The starting design is a 90-residue minibinder that lays its third and fourth helices against a helical face of a TetR family transcriptional regulator from Bacillota.

Target sequence: MTPKEVMDALEFTDEVCDQLILLTYRYIMDFYRKCRMDSKSMATIVVDKIKKMLQQTIVSIVLKEDNFHRTDRYRTEIISAMTGSAIYGATLHWLTVGENDRTDLLLNIVRPYVMNSLKLNGNNGYMDENNGCHSN

Starting design: MISLEMPEVKEVLKYLKKNEPDLKEIFEELVKNGENIDKDSEKIFKFQLKNLKEVKEELLKEGYSPDSPEIKEHMEYGVDLLIWILINGN

Modelled complex:
């Protein structure tokens, strides 16, 4: 699955999740281990951009999936920022402890928490944003 | 500012024309529209272009052929990241 196919996805599936984790893995490999960043400003940019790219990608897909307004945009942006930062943090830690041949294990550990975070966002149709209707 | 006239972009387009022609059209269109990407995304894009070229050159010096799996994998990873950066350039 290419990054363009990820960005065009209509649903945040296990396959989309896995591709985002792998893109994050490759981003960290290319920028942290090879760049030997000569300035602290470039290092800050690298970290800020990967977190923003993850959030933007997740928001873009989740909002397409939610065309029937089951979640609000404000909540989606916060949950996507949290989820994107979690993907980044877990993947960076994984690379720090150095088990490069086990990306299948990284995916299997992280995917359920990402998918559950996004499922909880979709299930917030019972939020007390109005009259507290519990009759259904 | 990024453009199709950058030598490193031309090298990527030449590679994609030979190996991934559908992806070439996508990448070319994204670069054409890239004058609107933010400054940090531009810096990261240019850094990745330079890294893509330099690592390929190191692999060639180590004796890998241009058609080797090692060079193909490196180029595939690098182009995937370039596309992701451009798509998220705001």
């Amino acid at each position: 699955m290419t990054p363009k196919e990820v960005m065009d996805a209509l649903e945040f599936t296990d396959e989309v999740c896995d591709q985002l984790i792998l893109l994050t893995y490759r981003y960290i490999m290319d920028f942290y281990r090879k760049c030997r960043m000569d300035s602290k400003s470039m290092a800050t940019i690298v970290v800020d951009k990967i977190k923003k790219m993850l959030q933007q990608t997740i928001v873009s897909i989740v909002l397409k999936e939610d065309n029937f307004h089951r979640t609000d945009r404000y909540r989606t942006e916060i949950i996507s920022a949290m989820t994107g930062s979690a993907i980044y943090g877990a993947t960076l830690h994984w690379l720090t402890v150095g088990e490069n041949d086990r990306t299948d294990l990284l995916l299997n550990i992280v995917r359920p928490y990402v998918m559950n975070s996004l499922k909880l966002n979709g299930n917030n149709g019972y939020m007390d944003e109005n009259n507290g209707c519990h009759s259904n | 500012m990024i453009s199709l006239e950058m030598p490193e972009v031309k090298e990527v387009l030449k590679y994609l024309k030979k190996n991934e022609p559908d992806l070439k059209e996508i990448f070319e269109e994204l670069v054409k529209n890239g004058e609107n990407i933010d400054k940090d995304s531009e810096k990261i894009f240019k850094f990745q272009l330079k890294n893509l070229k330099e690592v390929k050159e190191e692999l060639l010096k180590e004796g890998y052929s241009p058609d080797s799996p090692e060079i193909k994998e490196h180029m595939e990873y690098g182009v995937d990241l370039l596309i992701w950066i451009l798509i998220n350039g705001n």

From helix 3, the binder's Ile44 and Phe47 rest against the target's Phe31, and Gln48 hydrogen-bonds to target Asp30. From helix 4, Leu81 meets target Arg26 and Tyr27, while Trp84 lies among hydrophobic target residues including Leu23, Ile50 and Met53. Binder Asp38, in a loop, forms a salt bridge with target Lys49.

Every structure here, and every gain or loss of binding, is computed rather than measured. Each variant places substitutions in the working design, meaning the best binder so far.

## Variant 1

Is the I44M, F47Y variant predicted to bind more or less avidly than the working design?

Result: Much less avidly. Binder Met44 shifts toward target Tyr27 and Met53, and Tyr47 keeps Met42 but loses Cys35. Both leave target Phe31, and binder Gln48 loses its hydrogen bond. Uncovering the Phe31 ring may be part of the cost.

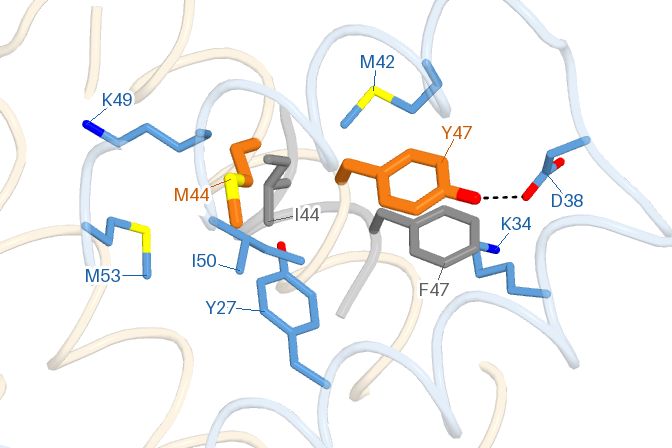
I44M and F47Y near target Tyr27, Met42, Lys49 and Met53, with old side chains gray, new ones orange and target residues blue. Throughout, dashed lines are the polar contacts of just the one model drawn; some don't hold up in repeat predictions, and the text doesn't count them.

## Variant 2

Would the V55A, I83E variant be expected to outcompete the working design?

Result: No, it would plausibly lose badly, and its placement on the target is uncertain. Binder Val55 has no consistent target contact and Ile83 only grazes target Pro3 and Lys4, so contacts explain little. Shrinking one hydrophobic side chain and charging another might disturb the binder's own fold.

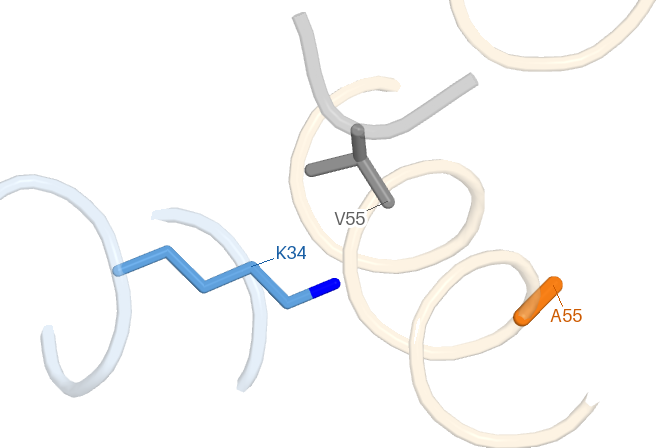
V55A near target Lys34, with the variant laid onto the earlier design's pose.

## Variant 3

If the binder carried I44V and N51L, would its predicted binding get stronger?

Result: No, it would stay about the same. The smaller Val44 trades target Phe31 and Ile45 for Tyr27 and Val46. Leu51 settles against target Asp30 and Lys34, which Asn51 only brushes, but binder Asp38 loses its salt bridge. These shifts may offset each other, and neither substitution is kept.

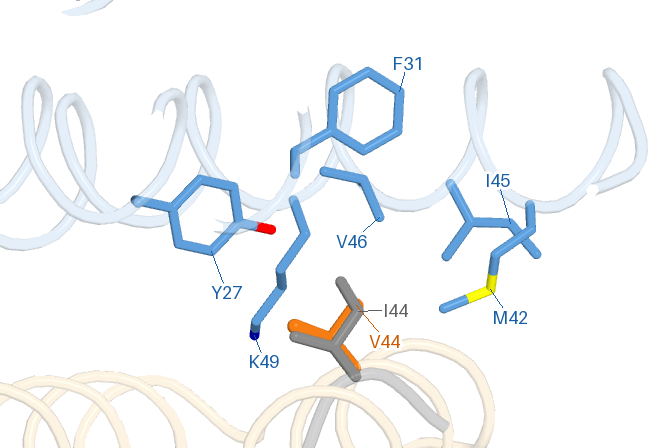
I44V among target Tyr27, Phe31, Val46 and Lys49.

## Variant 4

Relative to the working design, is the M75Q, N88F variant a tighter or looser binder in the model?

Result: Far looser, with no reliable binding arrangement. Binder Asn88 lies against target Met53, where a phenyl ring may not fit. Met75 has no lasting target contact, so any effect of glutamine there is probably indirect.

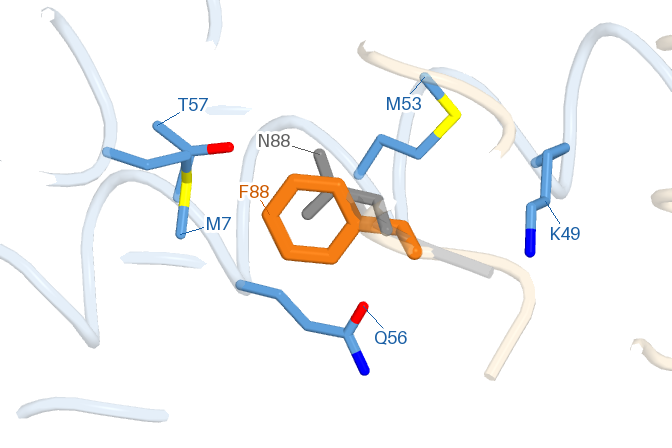
N88F near target Met7, Met53, Gln56 and Thr57.

## Variant 5

Compare the L81W, W84Y variant with the working design: which is predicted to bind more tightly?

Result: The working design, by far, and the variant cannot be placed with confidence. Binder Trp84 spans a hydrophobic patch and hydrogen-bonds to target Thr57, a combination that tyrosine may fail to reproduce. Tryptophan in place of Leu81 could also crowd target Arg26 and Tyr27.

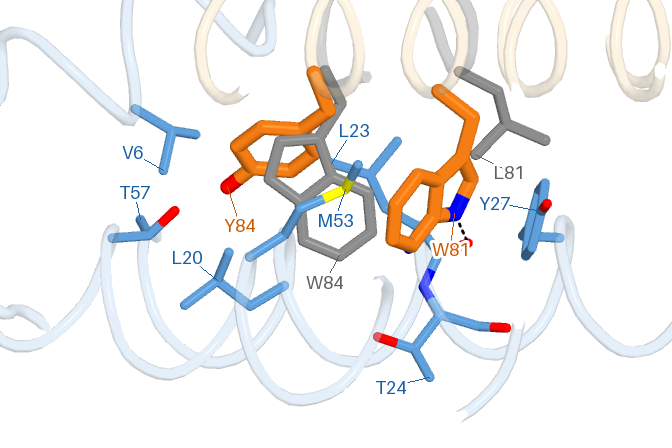
L81W and W84Y near target Leu20, Leu23, Tyr27, Met53 and Thr57.

## Variant 6

Is the I44V, N88V variant expected to bind more or less avidly?

Result: Much less avidly. Binder Val88 adds target Met7 and Gln56 to its Met53 contact, but Val44 retains only Lys49, and binder Trp84 loses Ile50. Since I44V is tolerated alongside N51L, suspicion falls on N88V, although neither pairing isolates it.

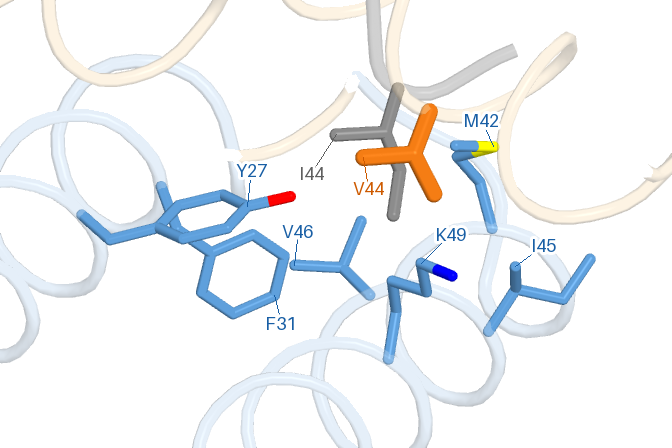
I44V near target Phe31, Ile45 and Lys49.

## Variant 7

Would the Y77Q, L81E variant outcompete the working design in the model?

Result: No, it would plausibly lose by a wide margin. Binder Gln77 still touches target Arg26, but Glu81 leaves that residue and brings a negative charge close to target Asp30. Binder Gln48 also loses its hydrogen bond to Asp30. Repulsion is a likely contributor.

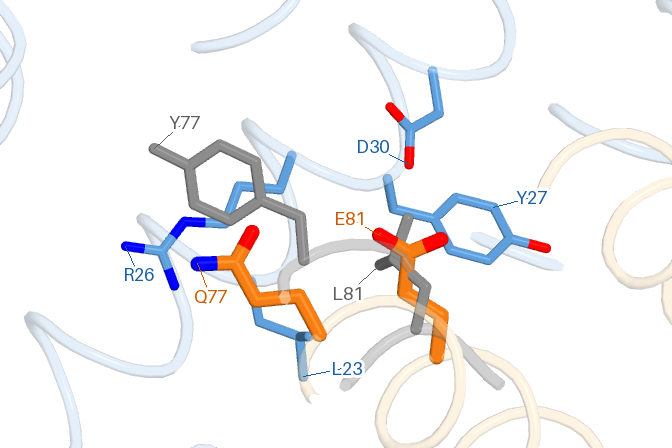
Y77Q and L81E near target Arg26, Tyr27 and Asp30.

## Variant 8

If the binder carried D38P and I87M, would its computed binding strengthen?

Result: No, it would weaken sharply, leaving the complex poorly defined. Proline removes the charge that pairs with target Lys49 and constrains the binder's loop. Methionine puts a more flexible chain where Ile87 meets target Lys4 and Met7. Either could be responsible.

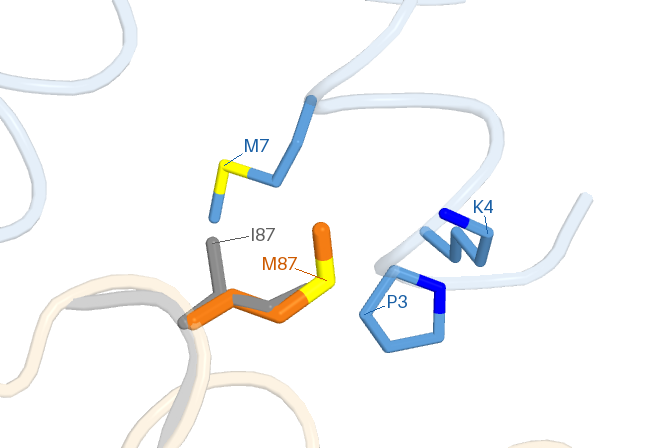
I87M near target Pro3, Lys4 and Met7.

## Variant 9

Is the D38Q, Y77I variant predicted to be a tighter or looser binder?

Result: Far looser, and no dependable pose emerges. Neutral glutamine cannot form the salt bridge with target Lys49. Isoleucine removes the ring lying against target Arg26, which may matter because arginine's flat charged group pairs well with aromatic faces.

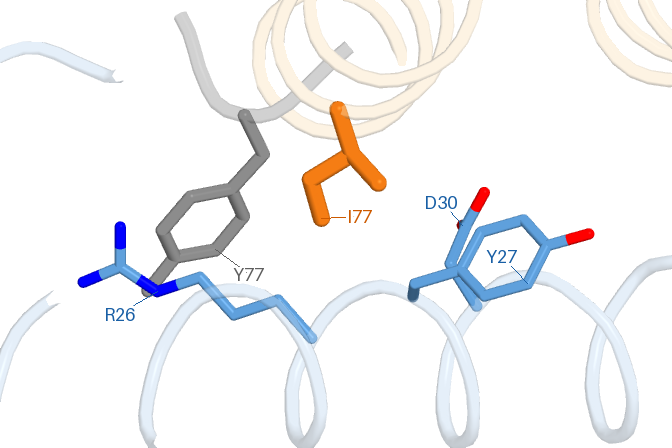
Y77I near target Arg26, Tyr27 and Asp30.

## Variant 10

Which is expected to bind more tightly, the Y77D, W84M variant or the working design?

Result: The working design, by a long way, and the variant's position is unresolved. Binder Asp77 could in principle pair with target Arg26, but methionine lacks both the breadth and the ring NH of Trp84. That loss is a plausible cause, though not an isolated one.

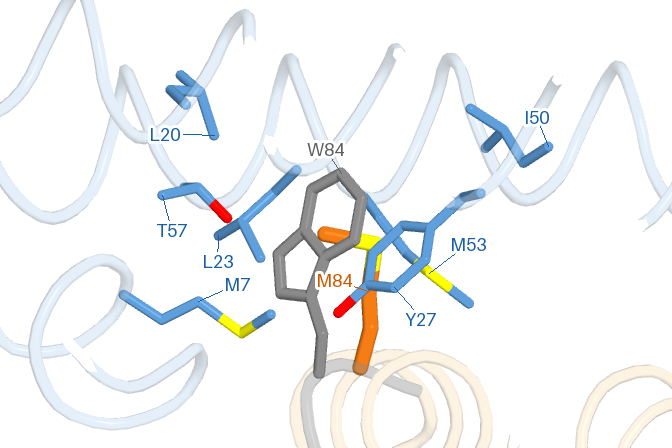
W84M near target Leu20, Leu23, Ile50, Met53 and Thr57.

## Variant 11

Does the D80Y, L81K variant bind more or less avidly in the model?

Result: Much less avidly. Binder Tyr80 reaches target Thr2 as well as Pro3, and Lys81 gains a salt bridge with Asp30 and a backbone hydrogen bond with Tyr27. However, binder Ile44 loses target Phe31, and Trp84 loses Pro3 and Ile50. The new polar bonds apparently cannot repay the disturbed hydrophobic packing.

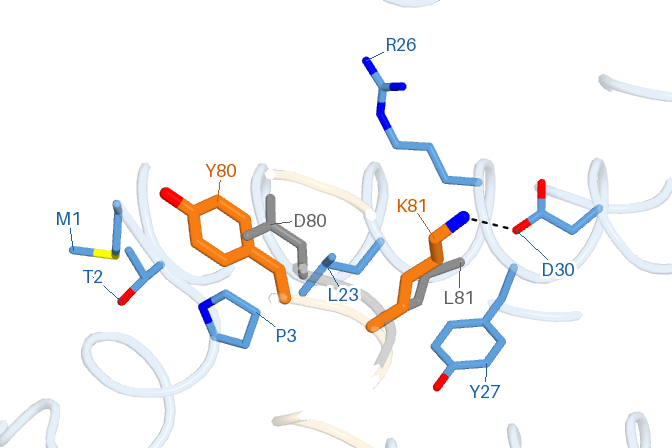
D80Y and L81K near target Thr2, Pro3, Arg26, Tyr27 and Asp30.

## Variant 12

Would the L23R, Y77H variant be expected to outcompete the working design?

Result: Yes, plausibly it would, and it becomes the working design. Binder His77 keeps a flat ring against target Arg26, as tyrosine does. Position 23, in the binder's helix 2, has no consistent target contact before or after, and binder Ile44 loses target Ile45. The contacts do not explain the gain.

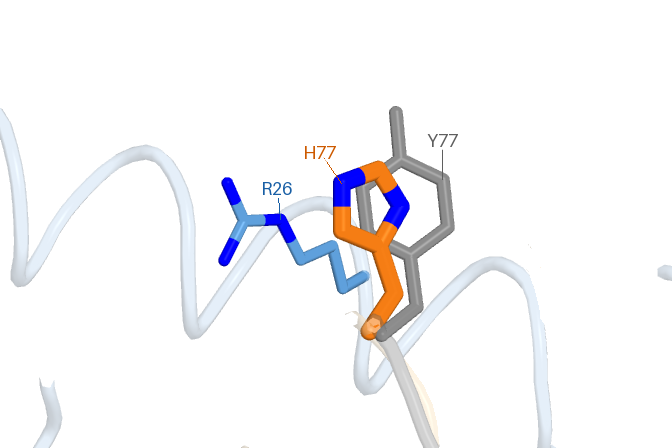
Y77H beside target Arg26.

## Variant 13

If the binder now carried I44L and F47D, would predicted binding get stronger?

Result: No, it would weaken greatly, with no trustworthy placement. In the working design, both positions touch target Phe31 and Met42. Leucine alters the shape at 44, while aspartate puts a charge against this oily surface, probably the harsher change.

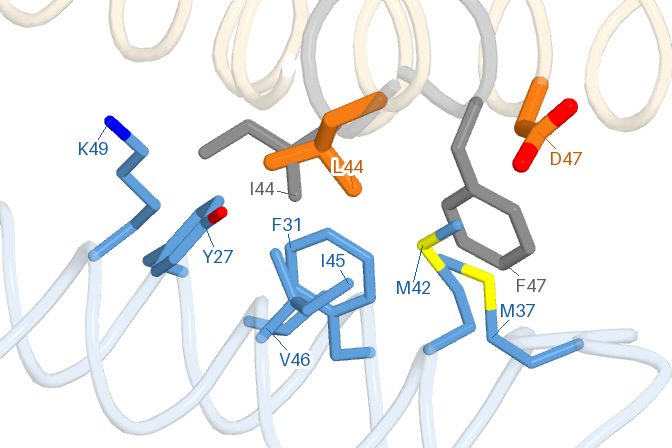
I44L and F47D near target Phe31, Met42 and Lys49.

## Variant 14

Relative to the working design, is the I26Y, K43W variant modelled as tighter or looser?

Result: Neither; predicted affinity is about equal, and the working design stands. Binder Tyr26 keeps the contact with target Lys4. Trp43 leans on target Met42, which Lys43 only skims, but binder Phe47 loses Met42, suggesting that one contact simply replaces another.

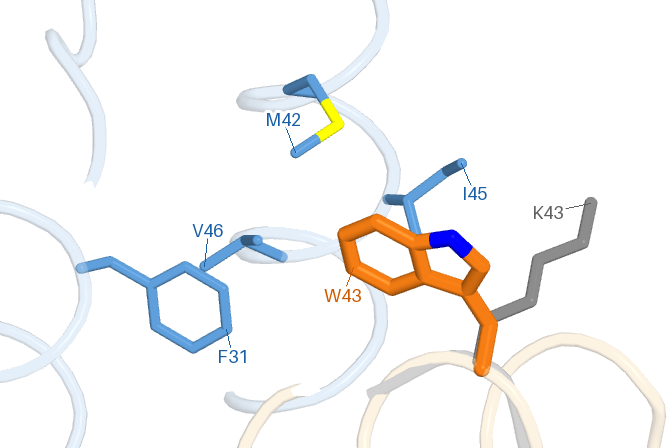
K43W near target Met42 and Ile45.

## Variant 15

Compare the D38T, F47L variant with the working design: which is computed to bind more tightly?

Result: Neither; they look equivalent, so the pair is not kept. Binder Leu47 holds target Phe31 and Met42 and adds Cys35, suggesting that a nonpolar side chain can serve here without a ring. Thr38 gives up the Lys49 salt bridge, which again appears dispensable.

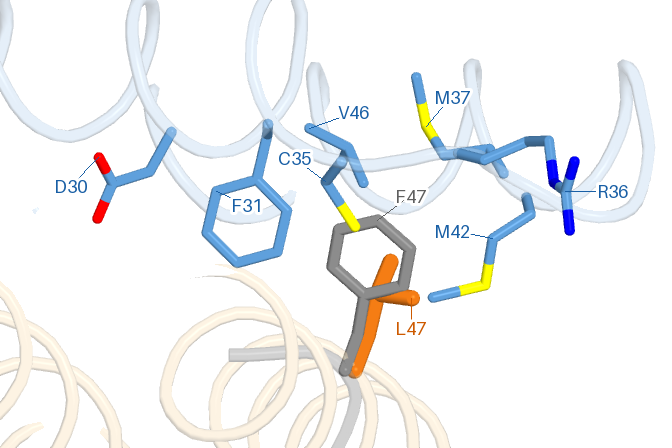
F47L near target Phe31, Cys35 and Met42.

## Variant 16

Is the I44P, E54N variant predicted to bind more or less avidly?

Result: Much less avidly. Binder Pro44 touches target Ile45 and Lys49 but leaves Phe31 and Met42, and binder Asp38 and Gln48 lose their polar links to the target. Position 54 stays off the interface. Proline lacks the backbone NH that a helix relies on, so it probably distorts helix 3.

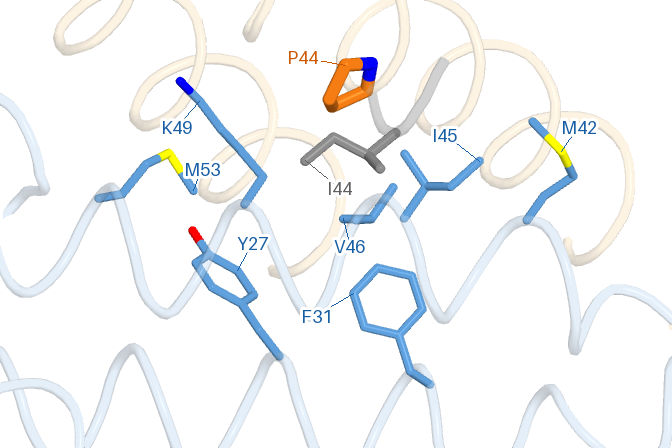
I44P near target Phe31, Met42, Ile45 and Lys49.

## Variant 17

Would the Q48F, I87L variant outcompete the working design in the model?

Result: Yes, plausibly it would, and both substitutions are kept. Binder Phe48 gives up the hydrogen bond to target Asp30 and instead lies against Asp30 and Tyr27. Leu87 extends from target Met7 to Pro3 and Lys4. Elsewhere, binder His77 gains a hydrogen bond to target Arg26 as Asp80 loses a salt bridge to it. Broader nonpolar contact may explain the gain, but neither substitution can be credited alone.

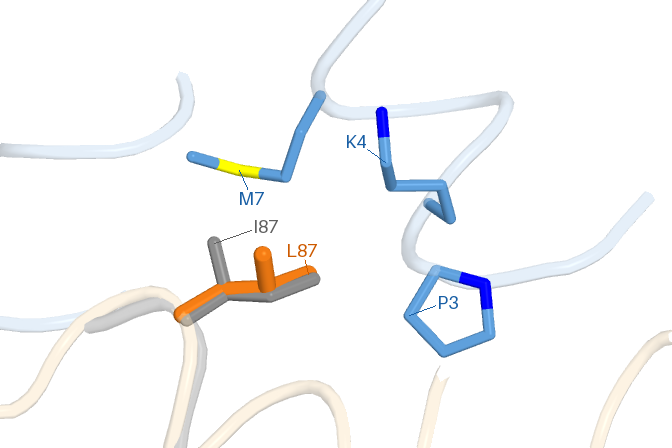
I87L near target Pro3, Lys4 and Met7.

## The final design

The best design overall carries L23R, Y77H, Q48F and I87L. It is predicted to bind far better than the start, with a confidently modelled interface.

Final sequence: MISLEMPEVKEVLKYLKKNEPDRKEIFEELVKNGENIDKDSEKIFKFFLKNLKEVKEELLKEGYSPDSPEIKEHMEHGVDLLIWILLNGN

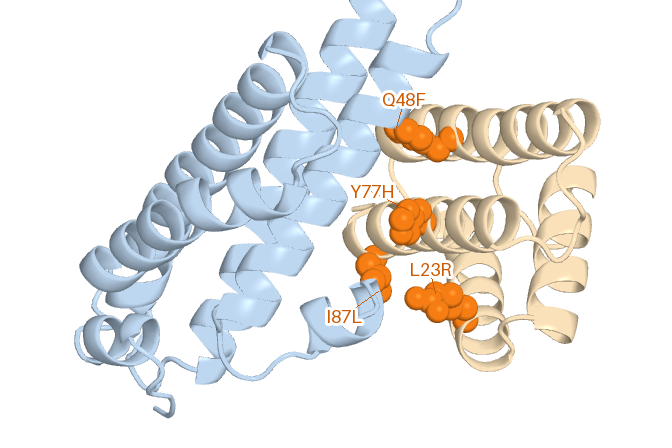
The final complex, with the target pale blue, the binder pale orange and side chains that differ from the start as orange spheres.

## What this target wants

The predictions favor a largely hydrophobic face on binder helices 3 and 4, although paired substitutions make each preference an inference.

On helix 4, they favor Trp84 against target Leu23, Ile50, Met53 and Leu54, with its hydrogen bond to Thr57. Around it, they favor leucine at 81 beside target Tyr27, leucine at 87 by Pro3 and Met7, and a ring such as histidine at 77 against Arg26. Asparagine suits 88, where it finally hydrogen-bonds to target Gln56 and through backbone to Lys49.

On helix 3, they favor isoleucine at 44 near target Ile45 and Val46, phenylalanine or leucine at 47 against Phe31 and Met42, and phenylalanine at 48 against Tyr27.

The predictions disfavor variants with a charge at binder positions 47, 81 or 83, proline at 38 or 44, a replacement for Trp84, or phenylalanine or valine at 88. An added salt bridge appears to be a poor trade when it unsettles the hydrophobic contacts.